Student: The target is small redox-active disulfide protein 2 from Flavobacteriia: MKIIKVLGTGCPSCVSAEKVVVDVVNELNIEAKIIKVTEITEIMMYDVMITPAIVIDEKVVLKGRVPSKDEMQALLIDNFANNACCSEESAGDSCCSDDSSDACCSSEDKTSGCC

The starting antibody Fv, numbered sequentially along each chain, is: VH: QVQLVQSGAEVKKPGASVKVSCKAFGYTFTDHAIHWVRQAPGQGLEWVGWINPIIGSTNYAQKFQGRVTMTRDTSISTAYMELSRLRSDDTAVYYCARNIFGTNALAIWGQGTMVTVSS VL: DIQMTQSPSSVSASVGDRVTIACRASESIYDFLNWYQQRPGKAPQLLIYAATNLQSGVPSRFSGSGSGTDFTLTINSLQPEDFATYYCQQYVSRRHTFGGGTKLEIK

Predicted starting complex, target first:
């Protein structure tokens, strides 16, 4: 069972992001628990500065915007395959990191201090 | 009520380092990022980076990577920015700023700290 | 990095005029754009966040519009205190960038 957390303090974008997550989980018939995290301290502990944010199994996969349904579907599929992409993709605050910090590694490069 | 108060002006020689402080008042220091933004004389605003004060993580603009270090002391609600290997084009006013939670909109600004780098 | 282009770089206007300042991003930044005002010798002040939301305490003569790549700050009925430099800022990527600024001068 997947645990999906939606981080935010109740702004309109946070409500919209939660709805997209619920809708896509239902449409894909994924067994998941969806948790809304509203405590500022807890959100900051995830190193999230921009809300809404989406956390899948304790990994921050999206920050600072509402995903489209297609994008949310892709995030769920990628995290089922456990395929956290790094630098080759330039999708906003997707799972491949916000920067050089905690950068994901490719499976081909065993020498990177990845992910 | 909510305010950020920065340390005083600094004059440095090329190759030196400078450490600017930013003390927060009137809010829970660990609930907001602290950003640093600089402005060279007669020029626009340039983002330097941010620090997450609860965990100490940082995010720097690429041009400053390797020369800037941002830290904080949560016991005195103070953030620091240290810039090393100074050169004349680092001469600028350095601002700290606090975001609106959940956005990177900088609603609260410090008064600025002038750092002058001259030989 | 996302490039932010402001236009015009300066504008001269009279009290009571309507002024429009543009900001263009090199790629979509959705609505993740802020506007700041900086008076001479002062720290910047937030005017508008998330493209359209007026910051608390900002007069209603200020408004923001746009999404994607093209954004506008509009000042209706210019007042003497509005003569300042205006900056846009994107925050879609983890490396934020400011526009080059627009200086609004009294005619």
């Amino acid at each position: 069972m997947k645990i999906i957390k939606v981080l935010g303090t109740g702004c309109p974008s946070c409500v919209s992001a939660e709805k997209v997550v619920v809708d896509v989980v239902n449409e894909l018939n994924i067994e998941a628990k969806i948790i809304k995290v509203t405590e500022i301290t807890e959100i900051m502990m995830y190193d999230v500065m921009i809300t809404p944010a989406i956390v899948i199994d304790e990994k921050v996969v999206l920050k600072g915007r509402v995903p489209s349904k297609d994008e949310m579907q892709a995030l769920l599929i990628d995290n089922f395959a456990n395929n956290a992409c790094c630098s080759e993709e330039s999708a906003g605050d997707s799972c491949c990191s916000d920067d050089s910090s905690d950068a994901c590694c490719s499976s081909e490069d065993k020498t990177s201090g990845c992910c | 009520q909510v305010q950020l108060v920065q340390s005083g002006a600094e004059v440095k020689k090329p190759g030196a380092s400078v450490k600017v402080s930013c003390k927060a008042f009137g809010y829970t220091f660990t609930d907001h990022a602290i950003h640093w933004v600089r402005q060279a004389p007669g020029q626009g605003l340039e983002w330097v980076g941010w620090i997450n004060p609860i965990i100490g993580s940082t995010n720097y603009a690429q041009k400053f990577q390797g020369r800037v270090t941002m830290t904080r002391d949560t016991s005195i609600s103070t953030a620091y920015m240290e810039l090393s290997r100074l050169r004349s084009d680092d001469t600028a006013v350095y601002y700290c700023a606090r975001n609106i939670f959940g956005t990177n909109a900088l609603a609260i600004w410090g008064q600025g700290t002038m750092v002058t780098v001259s030989s | 990095d996302i490039q932010m282009t402001q236009s015009p770089s300066s504008v001269s206007a009279s009290v009571g005029d309507r002024v429009t300042i543009a900001c263009r991003a090199s790629e979509s930044i959705y609505d993740f754009l802020n506007w700041y005002q900086q008076r001479p010798g002062k720290a910047p002040q937030l005017l508008i966040y998330a493209a359209t939301n007026l910051q608390s305490g900002v007069p209603s003569r200020f408004s923001g519009s746009g999404s994607g790549t093209d954004f506008t700050l509009t000042i209706n009925s210019l007042q003497p205190e509005d003569f300042a430099t205006y900056y846009c800022q994107q925050y879609v990527s983890r490396r934020h960038t400011f526009g080059g600024g627009t200086k609004l001068e009294i005619k």

Tutor: All structures and outcomes here are computed predictions, with no experimental confirmation.

Student: Does heavy-chain N52H with light-chain R94H improve or worsen binding?

Tutor: It is predicted to worsen it greatly. Heavy-chain Asn52 hydrogen-bonds to target Asp47 and the Met44 backbone and rests against Met49, while light-chain Arg94 has no consistent contact. The variant cannot be placed reliably. Disrupting Asn52's bonds is the likelier cause, though neither mutation is isolated.

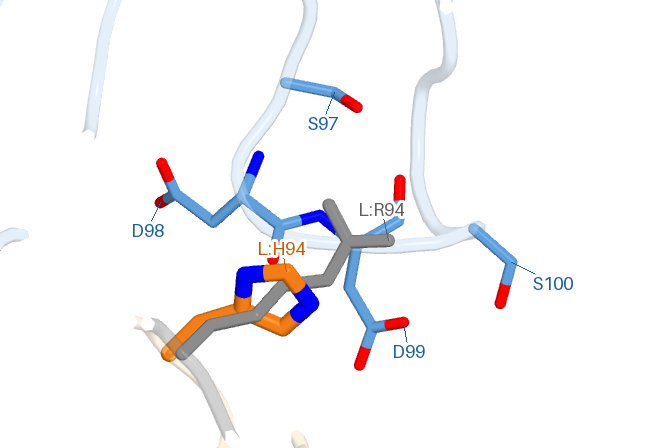
Light-chain R94H overlaid on the earlier pose, with the old side chain gray, the new one orange and target Ser97 to Ser100 blue. Here and below, any dashes link polar atoms that lie close in one sampled model; the text follows the consensus of the predictions, so the two can differ.

Student: After heavy-chain D31W and N52K with light-chain R94Y, does the binder attach better?

Tutor: No, far less well in the prediction. Heavy-chain Asp31 originally touches target Ile40, but the variant has no trustworthy placement. Heavy-chain Asn52 is again replaced, and a long lysine probably cannot reproduce its compact amide's bonds.

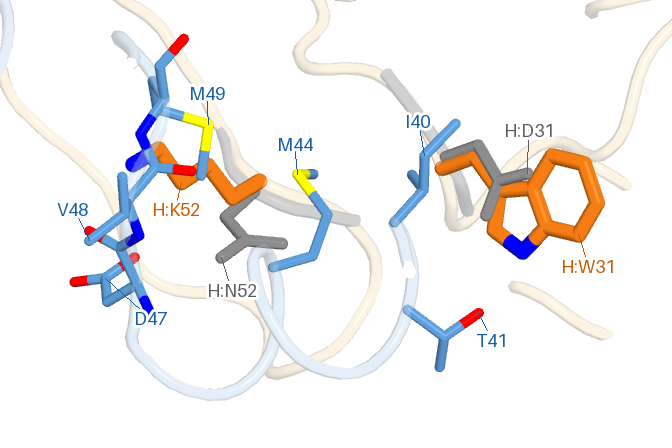
Heavy-chain D31W and N52K on the earlier pose, near target Ile40, Met44, Asp47 and Met49.

Student: Would heavy-chain I54E and G102M make it hold more firmly?

Tutor: No, the predicted hold is much weaker. In the incumbent, heavy-chain Ile54 lies against target Met44 and Met45, and heavy-chain Gly102 shares a backbone hydrogen bond with target Thr51. No dependable complex emerges. Charge beside methionines or bulk at a close backbone approach could each be responsible.

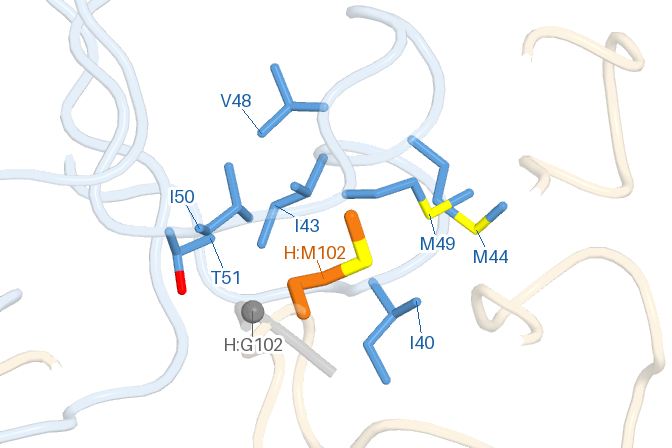
Heavy-chain G102M among target Ile43, Met49, Ile50 and Thr51.

Student: What's the outcome of heavy-chain T30V and I55E with light-chain Y91F?

Tutor: A large reduction in predicted binding. Beforehand, heavy-chain Thr30 grazes target Met44, heavy-chain Ile55 meets target Met45 and Asp47, and light-chain Tyr91 meets target Ile50. The new arrangement is uncertain. Glutamate may repel Asp47, but the mutations' effects cannot be separated.

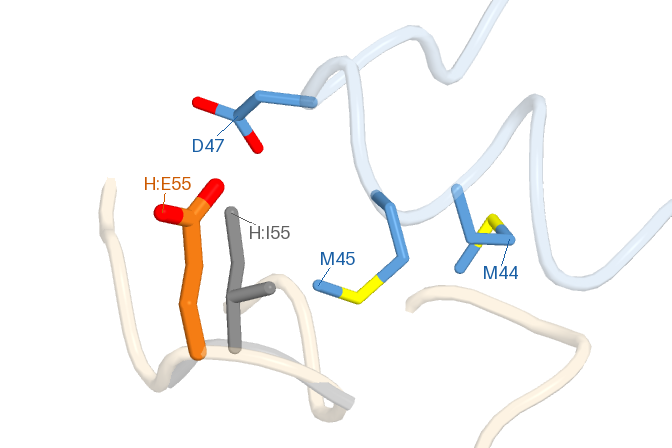
Heavy-chain I55E on the earlier pose, beside target Met44, Met45 and Asp47.

Student: With heavy-chain F101N and N104I, is binding tightened or loosened?

Tutor: Greatly loosened, by the look of the prediction. Heavy-chain Phe101 nestles among target Thr9, Ile40, Ile43, Met44 and Thr51, while heavy-chain Asn104 touches target Ile50. The variant finds no convincing position, plausibly because a small polar asparagine cannot cover the ring's largely hydrophobic patch.

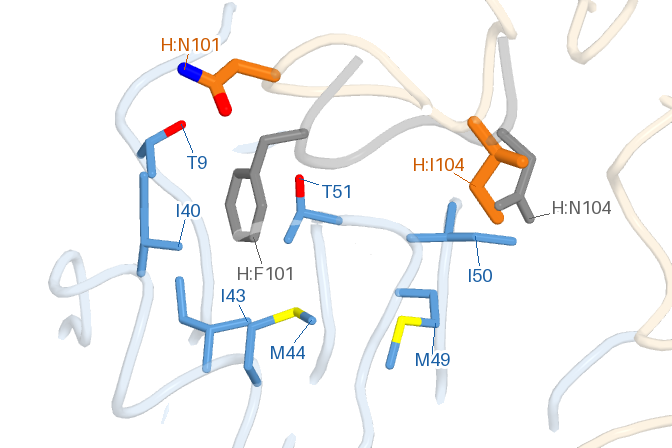
Heavy-chain F101N and N104I on the earlier pose, with target Ile40, Ile43, Met44 and Ile50.

Student: How would you categorise heavy-chain I55F with G102W?

Tutor: As strongly affinity-reducing in the model. One ring replaces the isoleucine beside target Met45 and Asp47, and another the glycine bonded to target Thr51. Crowding is a reasonable guess, but the new contacts cannot be assigned.

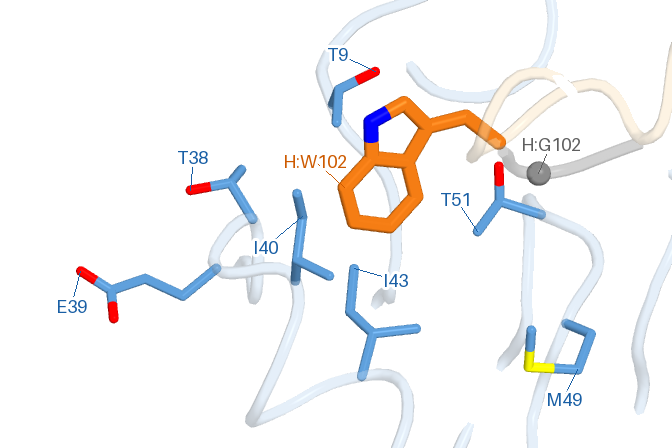
Heavy-chain G102W near target Thr9, Ile40, Ile43 and Thr51.

Student: Does light-chain Y91G improve or worsen binding?

Tutor: It improves predicted binding, making this the incumbent. Tyrosine leans on target Ile50, whereas glycine only brushes it. The binder repositions, and heavy-chain Phe101 loses contact with target Thr51. These losses do not explain the gain, though removing the ring may let the binder settle better.

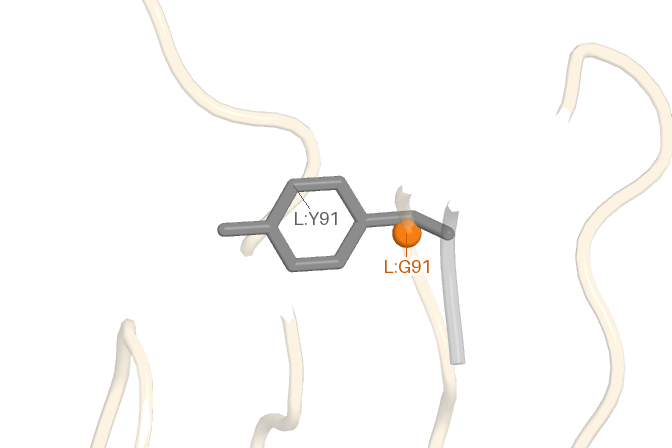
Light-chain Y91G, with the old binder overlaid on the new pose.

Student: After heavy-chain I55Y, does that incumbent attach better?

Tutor: No, it is predicted to attach far less well. Tyrosine keeps the contact with target Met45 and adds a hydrogen bond to its backbone, but loses target Asp47. Isoleucine's fit seems to matter more than an extra bond.

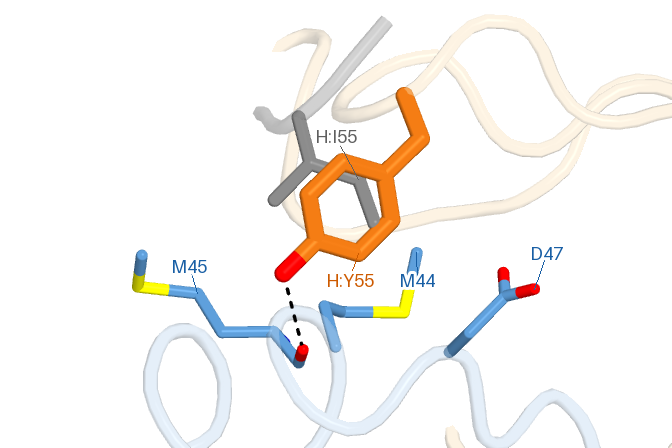
Heavy-chain I55Y beside target Met44, Met45 and Asp47.

Student: Would heavy-chain I55L, S57D and F101V give a firmer hold?

Tutor: No, a far weaker one is expected. Heavy-chain Ser57 hydrogen-bonds to target Asp47, so aspartate there could bring like charges together. Valine offers the hydrophobic patch less surface, and leucine changes the shape facing target Met45. Any could contribute, and the variant's placement is unresolved.

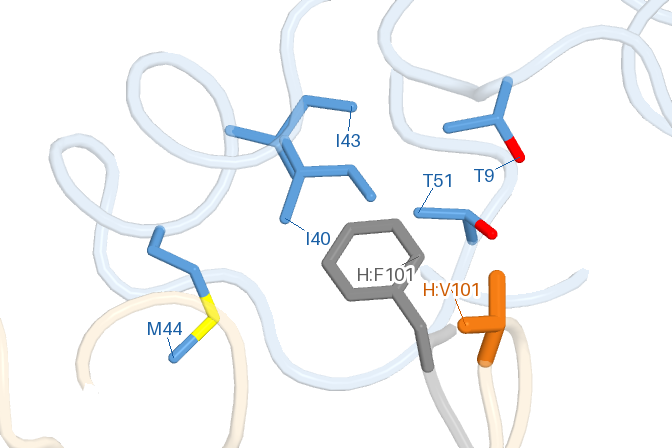
Heavy-chain F101V on the earlier pose, facing target Thr9, Ile40, Ile43 and Met44.

Student: What comes of heavy-chain N52Y with I54V?

Tutor: A steep reduction in modelled binding. Tyrosine probably disrupts the asparagine's bonds to target Met44 and Asp47, while valine shortens a side chain now touching target Thr41, Met44 and Met45. There is no reliable complex to inspect.

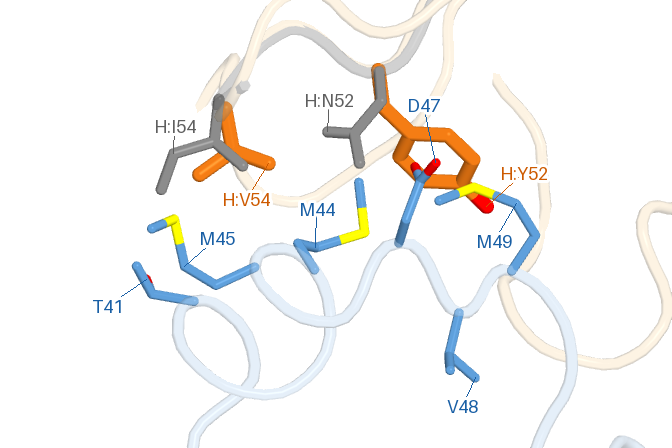
Heavy-chain N52Y and I54V on the earlier pose, with target Thr41, Met44, Met45 and Asp47.

Student: Do heavy-chain I54L and T103S with light-chain F32R tighten or loosen binding?

Tutor: They tighten it in the prediction, and all three join the incumbent. Heavy-chain Leu54 keeps isoleucine's partners, and heavy-chain Ser103 keeps threonine's backbone bond to target Met49. Light-chain Phe32 lies against target Ile50 and Gly64. Arginine gives up Ile50, stays against Gly64, and hydrogen-bonds to the target backbone at Thr51 and Gly64. Its donor groups suit backbone carbonyls, but the gain belongs to the trio.

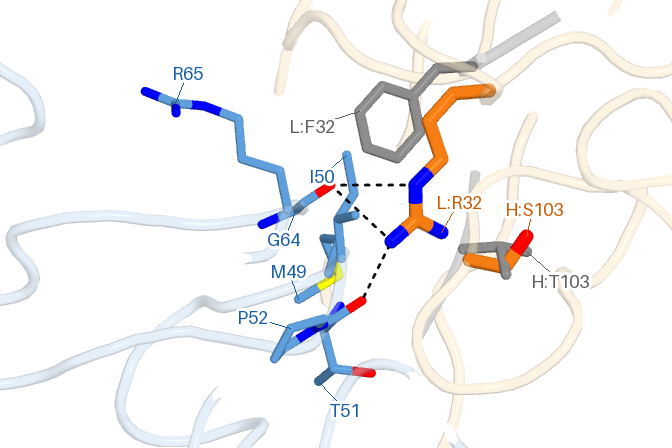
Light-chain F32R and heavy-chain T103S with target Met49, Ile50, Thr51 and Gly64.

Student: Categorise heavy-chain I55Y on this incumbent.

Tutor: Strongly affinity-reducing again, as computed. Tyrosine once more trades contact with target Asp47 for a bond to the Met45 backbone. The binder also moves: target Thr41 gains a hydrogen bond with heavy-chain Asp31 and loses contact with heavy-chain Leu54.

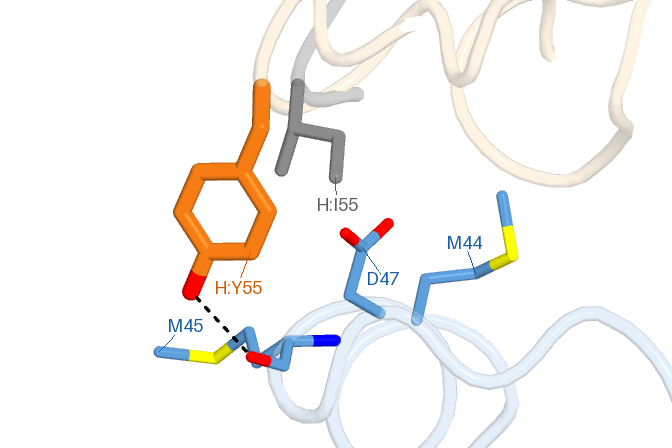
Heavy-chain I55Y with target Met44, Met45 and Asp47.

Student: Does light-chain R32Q improve or worsen binding?

Tutor: Neither; the prediction looks neutral, so arginine stays. The binder shifts, and glutamine rests on target Ile50 without the bonds to Thr51 and Gly64. Those bonds therefore seem dispensable, a reason not to credit them with the earlier gain.

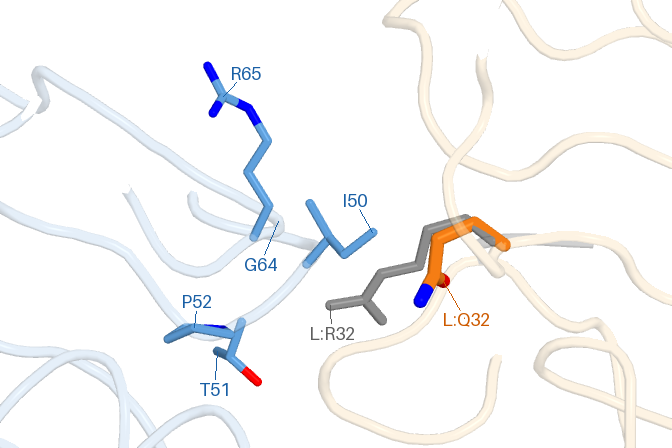
Light-chain R32Q near target Ile50, Thr51 and Gly64.

Student: After light-chain T52S and V92M, does the binder attach better?

Tutor: Yes, it is predicted to, and both are kept. Light-chain position 52 has no consistent target contact either way. Light-chain Val92 grazes target Ile50, while the longer methionine also skims target Lys63, Gly64 and Arg65 as the binder shifts. Such faint contacts leave the cause unclear.

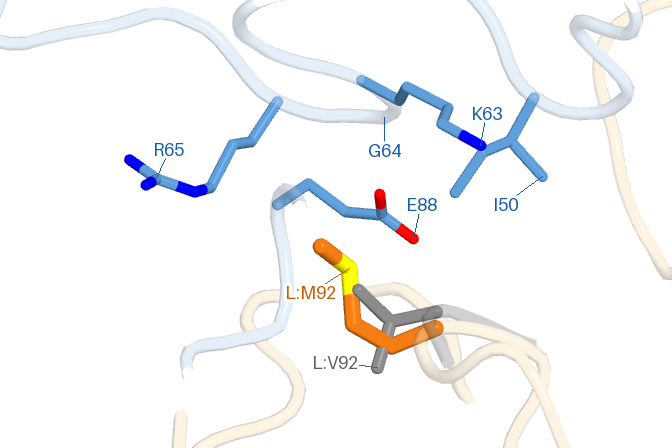
Light-chain V92M, with the old binder overlaid on the new pose, near target Ile50, Lys63, Gly64 and Arg65.

Student: Which design is best overall?

Tutor: This incumbent, predicted to bind far better than the start, carries heavy-chain I54L and T103S plus light-chain F32R, T52S, Y91G and V92M: VH: QVQLVQSGAEVKKPGASVKVSCKAFGYTFTDHAIHWVRQAPGQGLEWVGWINPLIGSTNYAQKFQGRVTMTRDTSISTAYMELSRLRSDDTAVYYCARNIFGSNALAIWGQGTMVTVSS VL: DIQMTQSPSSVSASVGDRVTIACRASESIYDRLNWYQQRPGKAPQLLIYAASNLQSGVPSRFSGSGSGTDFTLTINSLQPEDFATYYCQQGMSRRHTFGGGTKLEIK

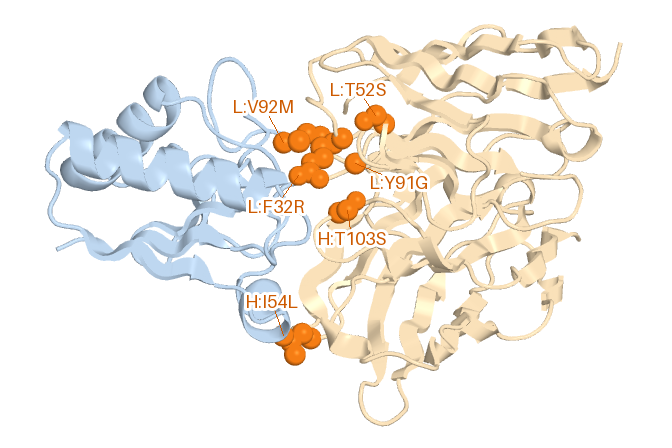
The whole final complex, with the target pale blue, the binder pale orange and side chains differing from the start as orange spheres.

Student: What does this target want from a binder?

Tutor: The predictions favor hydrophobic cover for the target's helical patch from Ile40 to Met45, supplied by aromatic Phe101 and aliphatic Leu54 and Ile55 in the heavy chain. They favor small, neutral hydrogen-bonders at target Asp47, namely heavy-chain Asn52 and Ser57, and backbone pairing of heavy-chain Gly102 and Ser103 with target Thr51 and Met49. The light chain is more adjustable, preferring glycine to tyrosine at 91 and accepting arginine or glutamine at 32.

The clearest thing to avoid is tyrosine at heavy-chain 55. Combined mutations also argue, less certainly, against heavy-chain bulk at 52 or 102, acids at 54, 55 or 57, and a smaller side chain at 101.